# Designing a nanobody against a Myxococcota response regulator

An aspartate juts from a helix of our target, a response regulator from Myxococcota, offering its carboxylate to hydrogen-bond donors. Nearby lie threonines, a cluster of arginines and a loop carrying another aspartate.

Target sequence: MRILVVEDQDSIRKMIEALVQARGYSVTAVANGAKAIDVATTDPPKLVLLDLMLPGQYDGFEVCRRLRADPTTRSIPVIIISALDDPDSRAKATDAGANAYYTKPFSPIALLKEIERQVGAG

Starting nanobody: QVQLQESGGGLVQPGGSLRLSCAASGSTDSIYRMGWYRQAPGKQREQVATIGWFGSTYYADSVKGRFTISRDNAKNTVYLQMNSLKPEDTAVYYCNALSYIGAYKSEESWGQGTQVTVSS

In silico complex, binder last:
């Protein structure tokens, strides 16, 4: 069961990857939105952990919108993990189709429970 | 709005090789994934190999190590190099493309298919 982690900062990306792998998930980790879309639409993961603040043309809002546009990725759960904490960012994430929103810094235990809930729900 | 033209199918002996090509035309600027599916008689169409615009790939377990997908973005063409072919690879092979339409919708396009037959 594979999880896609989308995070541009190396240390944070590796920390999330290690956390998720320790629970027995396979992980693909990418550093930008273009690659996130590419990986997800080519080899769909079971769930996506997605930073909103990504470099380049595809920020996290756009990644989420693009995943919802494709029938093969449309139903994949997307959990946002972001430094952005304002109500407008949360609303935009919901409008883009995100399933959950966690601000940095986040509880590792809470995130892992949310991952389990999303993949168990189907 | 996207048209796909396959070529390269044919008859080949077990252990042989074929290279399939698929050229895309029409509204190709919005294509974000291309690939190959196959359908044997009496079976459902299955994904064989796909490649994203930025080079991510997928291979079915049955073809890993034997098949290689590649893309020439300048020509909007994908290739499937099929080595060590087995009778079980016999099928009609279909080129497939996914394209964005407008802001947040995607469209799937299919080629007409090319027959690959692996037989002694």
């Amino acid at each position: 069961m594979r999880i896609l982690v989308v995070e541009d900062q190396d240390s944070i990306r590796k920390m999330i990857e290690a956390l998720v792998q320790a629970r027995g998930y396979s992980v693909t980790a990418v550093a930008n939105g273009a690659k996130a879309i590419d990986v997800a639409t080519t080899d769909p993961p079971k769930l996506v952990l997605l930073d909103l603040m990504l470099p380049g043309q595809y920020d996290g809002f756009e990644v989420c919108r693009r995943l919802r546009a494709d029938p093969t990725t449309r139903s994949i759960p997307v959990i946002i993990i972001s430094a952005l904490d304002d109500p407008d960012s949360r609303a935009k994430a919901t409008d883009a189709g995100a399933n959950a929103y966690y601000t940095k810094p986040f509880s590792p235990i809470a995130l892992l429970k949310e991952i389990e809930r999303q993949v168990g729900a189907g | 709005q996207v048209q796909l033209q396959e070529s390269g199918g044919g008859l080949v002996q077990p252990g042989g090789s074929l290279r399939l090509s698929c050229a895309a035309s029409g509204s190709t600027d919005s294509i974000y994934r291309m690939g190959w599916y196959r359908q044997a008689p009496g079976k459902q169409r299955e994904q064989v190999a796909t490649i994203g615009w930025f080079g991510s790939t997928y291979y079915a377990d049955s073809v890993k190590g034997r098949f290689t997908i590649s893309r020439d973005n300048a020509k909007n063409t994908v290739y499937l190099q099929m080595n060590s072919l087995k009778p079980e690879d016999t099928a009609v092979y279909y080129c497939n493309a996914l394209s964005y339409i407008g802001a947040y919708k995607s469209e799937e396009s299919w080629g007409q298919g090319t027959q690959v037959t692996v037989s002694s």

Numbering runs sequentially along each chain, with no antibody scheme. All structures here are computed, as is every verdict on whether a change strengthens, weakens or preserves binding.

At the start, the binder's CDR2 loop wraps around that first aspartate, target Asp38, with hydrogen bonds from the backbone of residues 53 to 56. CDR1 lies against target Thr41 and Asp70, while CDR3 reaches Arg65, Arg66 and Ala69.

## 1. Arg33Val and Ser56Ala

The predicted effect of Arg33Val and Ser56Ala on binding is strongly detrimental, and no reliable pose emerges. Binder Arg33 hydrogen-bonds to the backbone of target Thr41, while binder Ser56 bonds to Lys35 and Asp38. Neither new side chain can make such bonds, so either loss could be responsible.

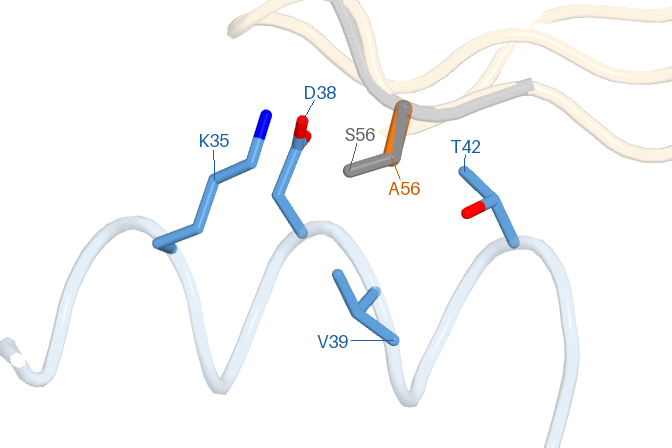
Ser56Ala beside target Lys35, Asp38, Val39 and Thr42, with the old side chain gray, the new one orange and target residues blue. These views use one predicted model apiece and draw its polar contacts as dashes; only those that persist from model to model count as bonds in the text.

## 2. Tyr58Gln

The Tyr58Gln mutant is expected to associate with the target less readily than the best design so far, still the starting nanobody. Binder Tyr58, in CDR2, rests on target Thr42. Flexible, polar glutamine may suit that spot poorly, but without a trustworthy pose the cause stays uncertain.

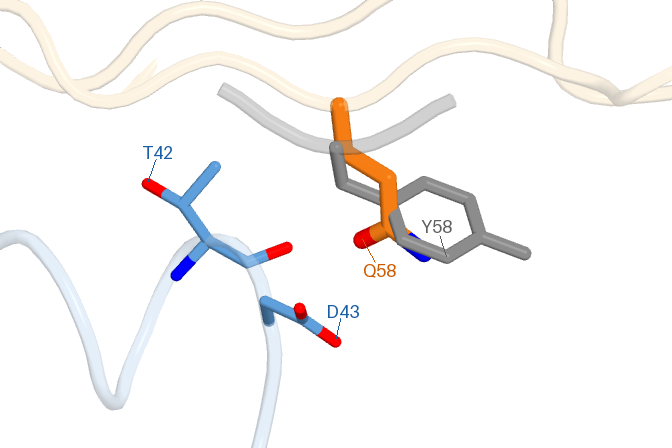
Tyr58Gln near target Thr42 and Asp43.

## 3. Ser56Gly and Thr57Ile

The binder bearing Ser56Gly and Thr57Ile falls far short of the starting design in predicted binding, with no dependable pose. Binder Thr57 only grazes target Thr42, whereas Ser56 nestles against Asp38, Val39 and Thr42. Losing the serine's hydroxyl and packing is the likelier cause, though isoleucine may contribute.

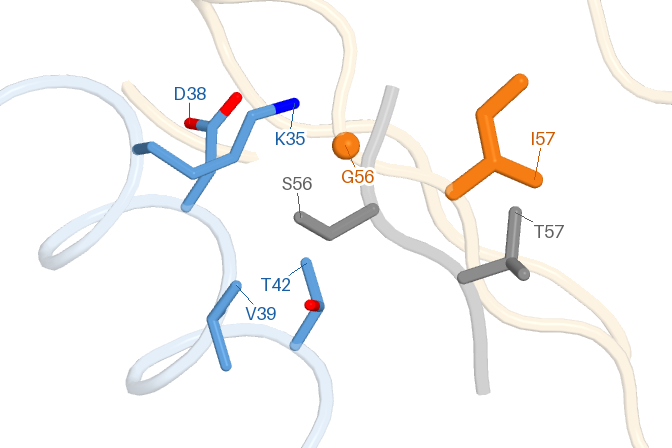
Ser56Gly and Thr57Ile near target Lys35, Asp38, Val39 and Thr42.

## 4. Ser56Leu and Tyr104Phe

Together, Ser56Leu and Tyr104Phe have a very unfavorable effect on computed binding, leaving the pose unresolved. Phenylalanine retains the ring that binder Tyr104 lays on target Arg65. Leucine seems more disruptive, bringing greasy bulk to where serine bonds with the charged Lys35 and Asp38.

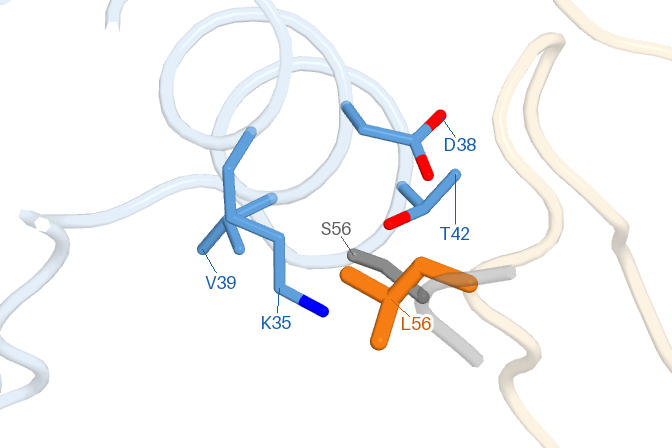
Ser56Leu beside target Lys35, Asp38, Val39 and Thr42.

## 5. Tyr32Met and Tyr104Arg

With Tyr32Met and Tyr104Arg, the nanobody is predicted to associate more readily, and it becomes the best design so far. Binder Tyr32 lay on target Thr41 and hydrogen-bonded to Asp70; methionine leans on Arg66 instead. Asp70 now forms a salt bridge with binder Arg33, and binder Leu98 settles against Asp70 and Pro71.

Binder Arg104 keeps the contact with target Arg65, adds Arg68 and Ala96, and hydrogen-bonds to the Asp95 backbone. These gains apparently outweigh the like charge of Arg68 and the hydrogen bonds lost from binder Arg33 to Thr41, Ser56 to Lys35, and the Ser106 backbone to Ala69. Neither change can be credited alone.

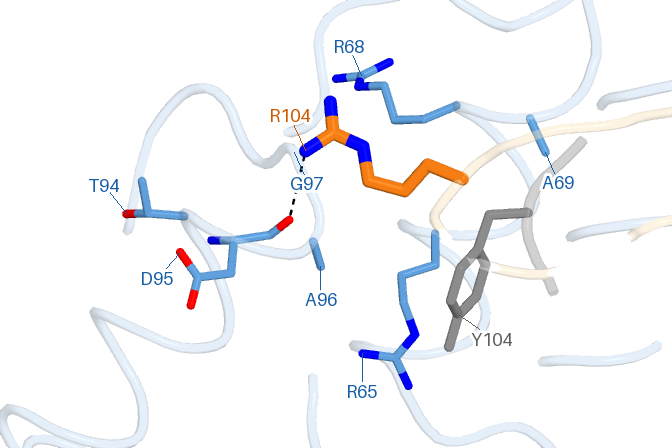
Tyr104Arg among target Arg65, Arg68, Ala69, Asp95 and Ala96.

## 6. Trp53Ser and Ser106Gly

The binder bearing Trp53Ser and Ser106Gly outperforms the best design so far in modelled binding, so both changes are kept. Binder position 53 holds target Asp38 through its backbone, which serine does as tryptophan did. At 106, serine's packing and side-chain bond to target Ala69 give way to a backbone-to-backbone hydrogen bond, perhaps because glycine lets the chains approach more easily. Binder Ser56 also regains Lys35, and Arg33 now rests on Thr41.

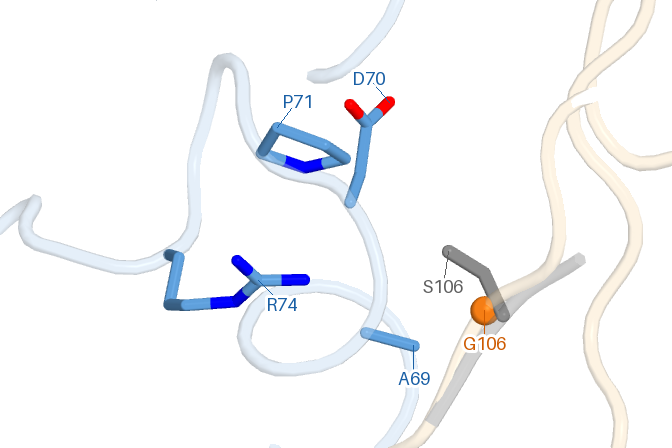
Ser106Gly beside target Ala69, Asp70 and Pro71.

## 7. Arg33Leu and Gly52Lys

The effect of Arg33Leu and Gly52Lys on predicted binding is severely detrimental, and no convincing pose is found. Leucine cannot keep binder Arg33's salt bridge to target Asp70. Binder Gly52 just brushes Asp38 and Thr42, and a long lysine there may crowd the helix.

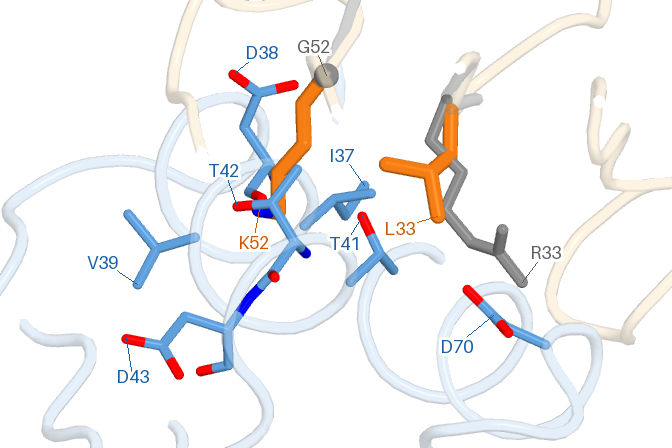
Gly52Lys and Arg33Leu laid onto the earlier design's pose, near target Asp38, Thr41, Thr42 and Asp70.

## 8. Gly52Leu and Gly106Met

The mutant with Gly52Leu and Gly106Met is expected to associate far less readily than the best design so far, and its placement is uncertain. Both binder glycines lie next to the target, 52 by Asp38 and Thr42, and 106 bonded to the Ala69 backbone. A large side chain at either could push the partners apart.

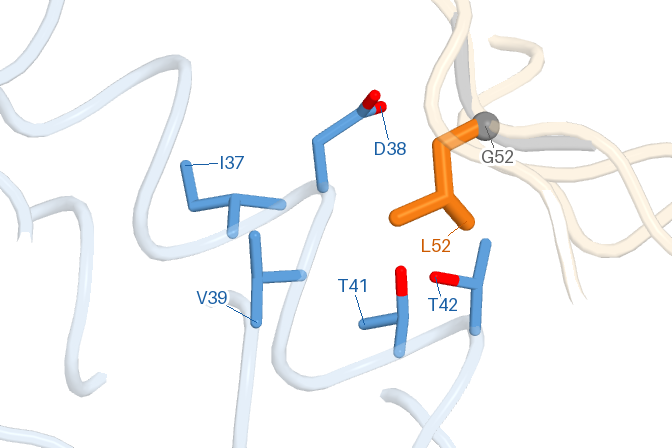
Gly52Leu laid onto the earlier design's pose, near target Asp38, Thr41 and Thr42.

## 9. Ser53Lys and Gly106Arg

The binder bearing Ser53Lys and Gly106Arg trails far behind in predicted binding and finds no reliable pose. Both binder positions work through their backbones, 53 with target Asp38 and 106 with Ala69. Long, positive side chains may disturb that geometry despite the aspartates nearby.

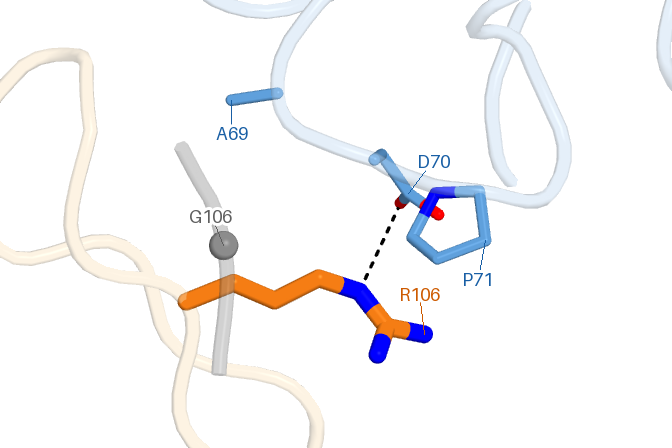
Gly106Arg beside target Ala69, Asp70 and Pro71.

## 10. Ser53Trp and Arg104Tyr

Restoring two starting residues, Ser53Trp and Arg104Tyr, has a strongly unfavorable effect on computed binding. Binder Trp53 keeps the backbone bond to target Asp38. Binder Tyr104 still touches Arg65 and Ala96 and bonds to the Asp95 backbone, but no longer reaches Arg68.

Elsewhere, binder Ser56 shifts from target Thr42 to Val39, and binder Tyr58 picks up Asp43. Such modest differences do not explain so large a drop.

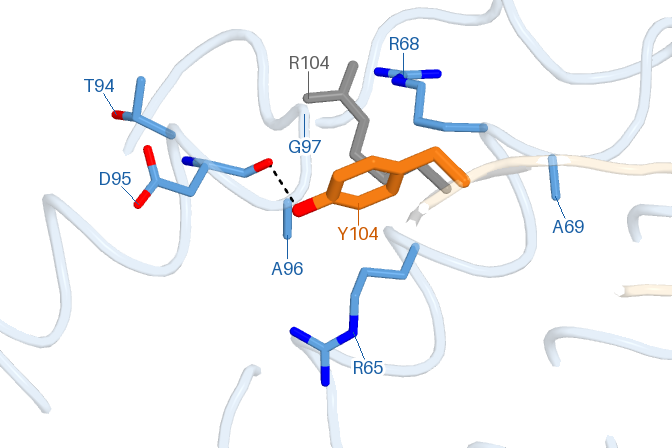
Arg104Tyr among target Arg65, Arg68, Asp95 and Ala96.

## 11. Arg33Gln and Phe54Leu

Carrying Arg33Gln and Phe54Leu, the nanobody is predicted to associate much less readily, with no credible pose. Glutamine is polar but lacks the charge for a salt bridge to target Asp70. Binder Phe54 covers target Ala34, Asp38 and Tyr58, a surface that leucine may fill less well than a flat ring.

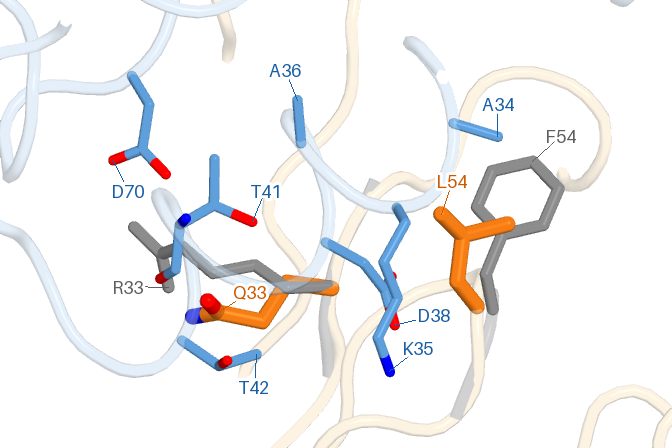
Phe54Leu and Arg33Gln laid onto the earlier design's pose, near target Ala34, Asp38, Thr41 and Asp70.

## 12. Ser56Met and Tyr100Gln

The binder bearing Ser56Met and Tyr100Gln greatly underperforms the best design so far in modelled binding, and it docks differently. Binder Met56 leaves Lys35 and Asp38 for a patch including target Ala93, Thr94 and Tyr101. Binder Tyr100 spanned target Arg65, Arg66 and Ala69, whereas glutamine touches only Arg65. The new contacts probably reflect a lost anchor more than a useful alternative site.

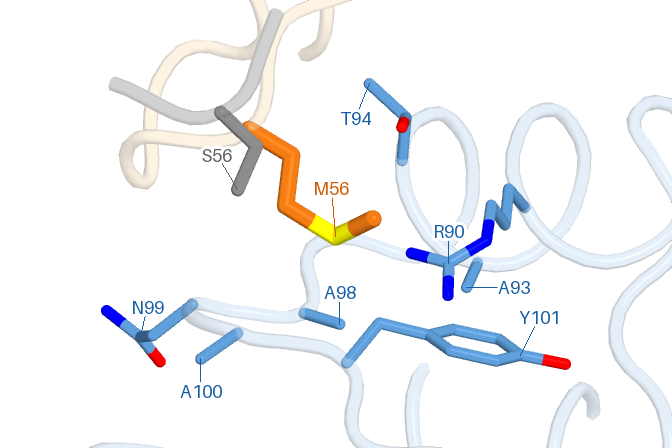
Ser56Met near target Ala93, Thr94, Asn99 and Tyr101, with the old binder laid onto the new pose.

## 13. Ile51Leu and Gly52Asp

The predicted effect of Ile51Leu and Gly52Asp is a steep loss of binding, with the pose left undetermined. Binder Ile51 hardly meets target Thr42, and leucine is a conservative replacement. Aspartate at 52 is more suspect, since it adds both bulk and negative charge beside target Asp38.

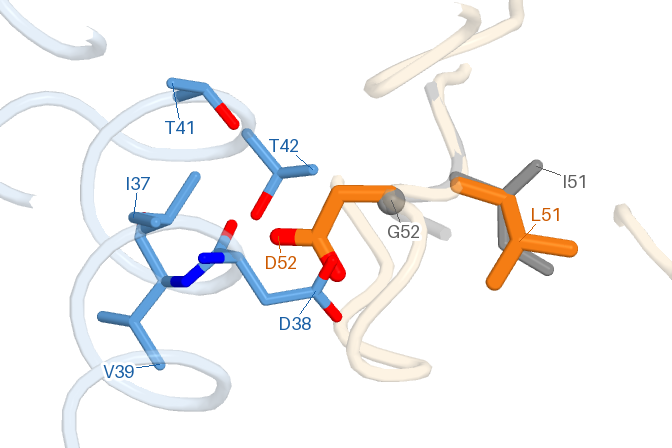
Gly52Asp and Ile51Leu laid onto the earlier design's pose, near target Asp38, Thr41 and Thr42.

## 14. Gly52Glu and Arg104His

The Gly52Glu and Arg104His mutant is expected to associate far less readily, and it yields no dependable pose. Glutamate again places an acid near target Asp38, while histidine may be too short for binder Arg104's contacts with Arg68 and Asp95. Positive, negative and nonpolar replacements at 52 have all accompanied large losses, suggesting a lack of room, although each came with another change.

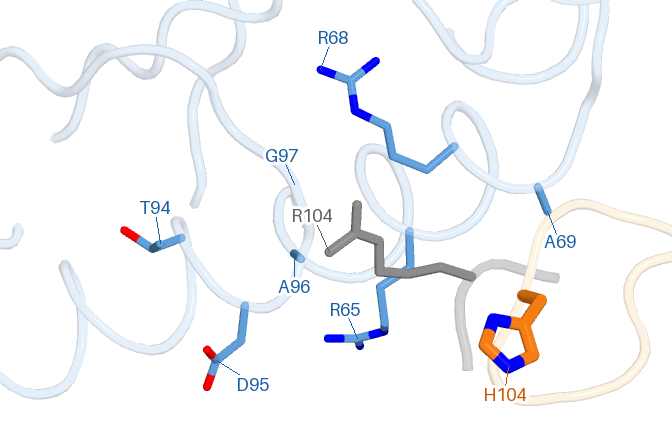
Arg104His laid onto the earlier design's pose, among target Arg65, Arg68, Asp95 and Ala96.

## 15. Tyr58Gly

The binder bearing Tyr58Gly outperforms the best design so far in predicted binding and takes its place. Binder Tyr58 rested on target Thr42, which glycine scarcely touches, so the contacts do not explain the gain. Glycine may let CDR2 settle more comfortably. Simply removing the ring seems insufficient, since glutamine fared worse in the starting design.

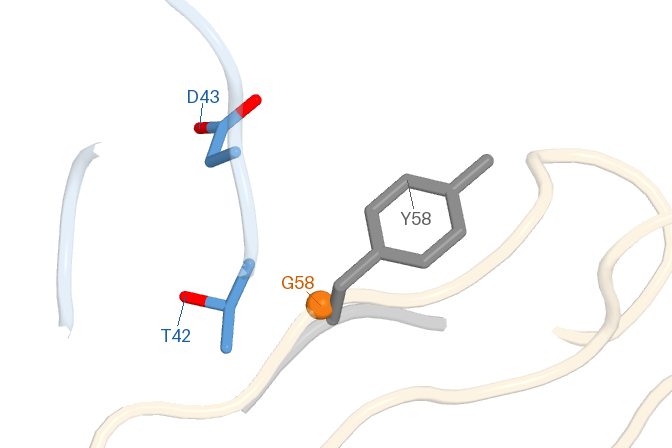
Tyr58Gly near target Thr42 and Asp43.

## 16. Gly58Thr and Arg104Tyr

Combined, Gly58Thr and Arg104Tyr have a strongly detrimental effect on computed binding, and no trustworthy pose remains. Threonine puts a branched side chain at binder position 58, near target Thr42, possibly undoing glycine's benefit. Tyrosine replaces the arginine that reaches target Arg68, a change also present in mutant 10's decline.

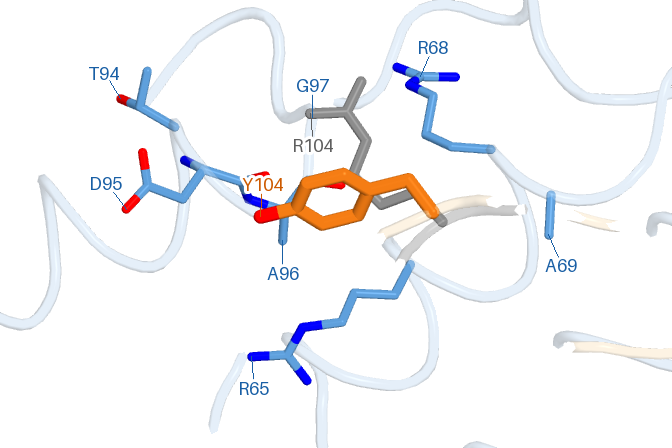
Arg104Tyr near target Arg65, Arg68, Asp95 and Ala96.

## 17. Arg104Tyr and Gly106Ser

With Arg104Tyr and Gly106Ser, the nanobody is predicted to associate much less readily than the best design so far. Binder Tyr104 keeps target Arg65, Ala96 and the bond to Asp95, but again loses Arg68. Binder Ser106 packs against Ala69 and bonds to it through the hydroxyl, giving up glycine's backbone pairing. Those lost contacts may matter more than relief from the like charge of Arg68.

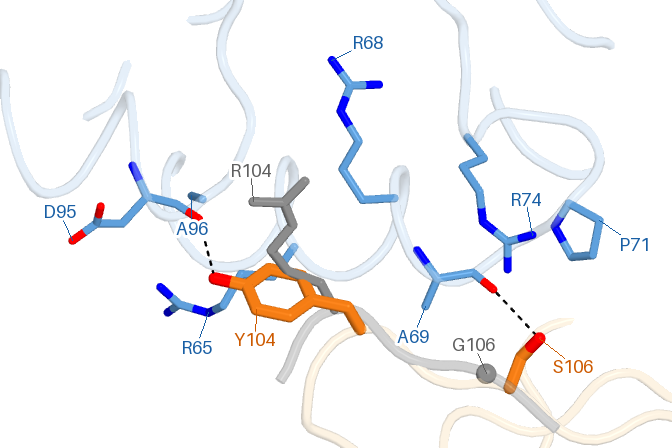
Arg104Tyr and Gly106Ser near target Arg65, Arg68, Ala69 and Asp95.

## 18. Ile51Leu and Phe54Arg

The binder bearing Ile51Leu and Phe54Arg falls far behind in modelled binding, without a convincing pose. Arginine might seem a natural partner for target Asp38, but binder position 54 already bonds to it through the backbone. Losing the ring against target Ala34 and Tyr58 is a plausible cause, though leucine at the peripheral position 51 cannot be cleared.

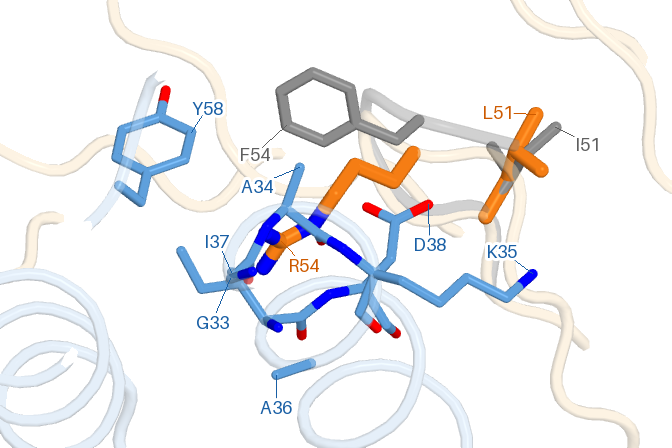
Phe54Arg and Ile51Leu laid onto the earlier design's pose, near target Ala34, Lys35, Asp38 and Tyr58.

## What this target wants

The best design overall is mutant 15, which carries Tyr32Met, Trp53Ser, Tyr58Gly, Tyr104Arg and Ser106Gly. Its predicted binding is far better than the starting nanobody's, and its interface is modelled with confidence.

Final sequence: QVQLQESGGGLVQPGGSLRLSCAASGSTDSIMRMGWYRQAPGKQREQVATIGSFGSTGYADSVKGRFTISRDNAKNTVYLQMNSLKPEDTAVYYCNALSYIGARKGEESWGQGTQVTVSS

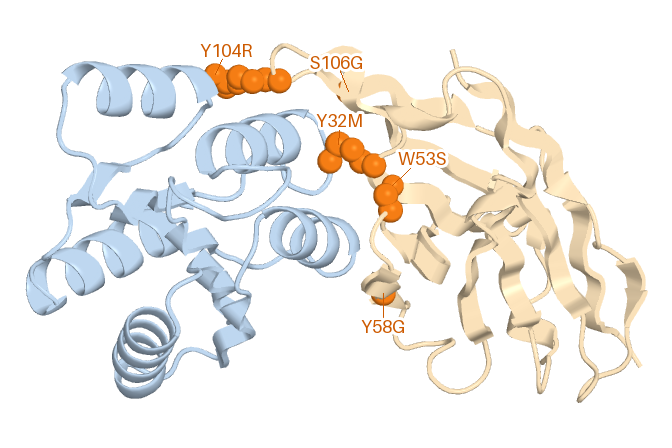
The whole final complex, with the target pale blue, the binder pale orange and side chains that differ from the start as orange spheres.

The predictions favor a compact CDR2 that surrounds target Asp38 with backbone hydrogen bonds from binder residues 53 to 56. They prefer small, polar Ser56 against Lys35 and Asp38, aromatic Phe54 over Ala34 and target Tyr58, serine at 53, and glycine at 52 and 58.

Across the rest of the site, they favor binder Arg33 paired with target Asp70, and Met32, Leu98 and Tyr100 covering Arg66, Ala69 and Pro71. Binder Arg104 supplies a long side chain that lies along Arg65 and Arg68 and bonds to the Asp95 backbone, while Gly106 pairs with the backbone of Ala69.

The predictions discourage bulk at binder positions 52 and 106, losing the hydroxyl at 56 or the charge at 33, and replacing the ring at 54 or the arginine at 104. Only position 58 was changed alone, so the other preferences are inferred from pairs of changes.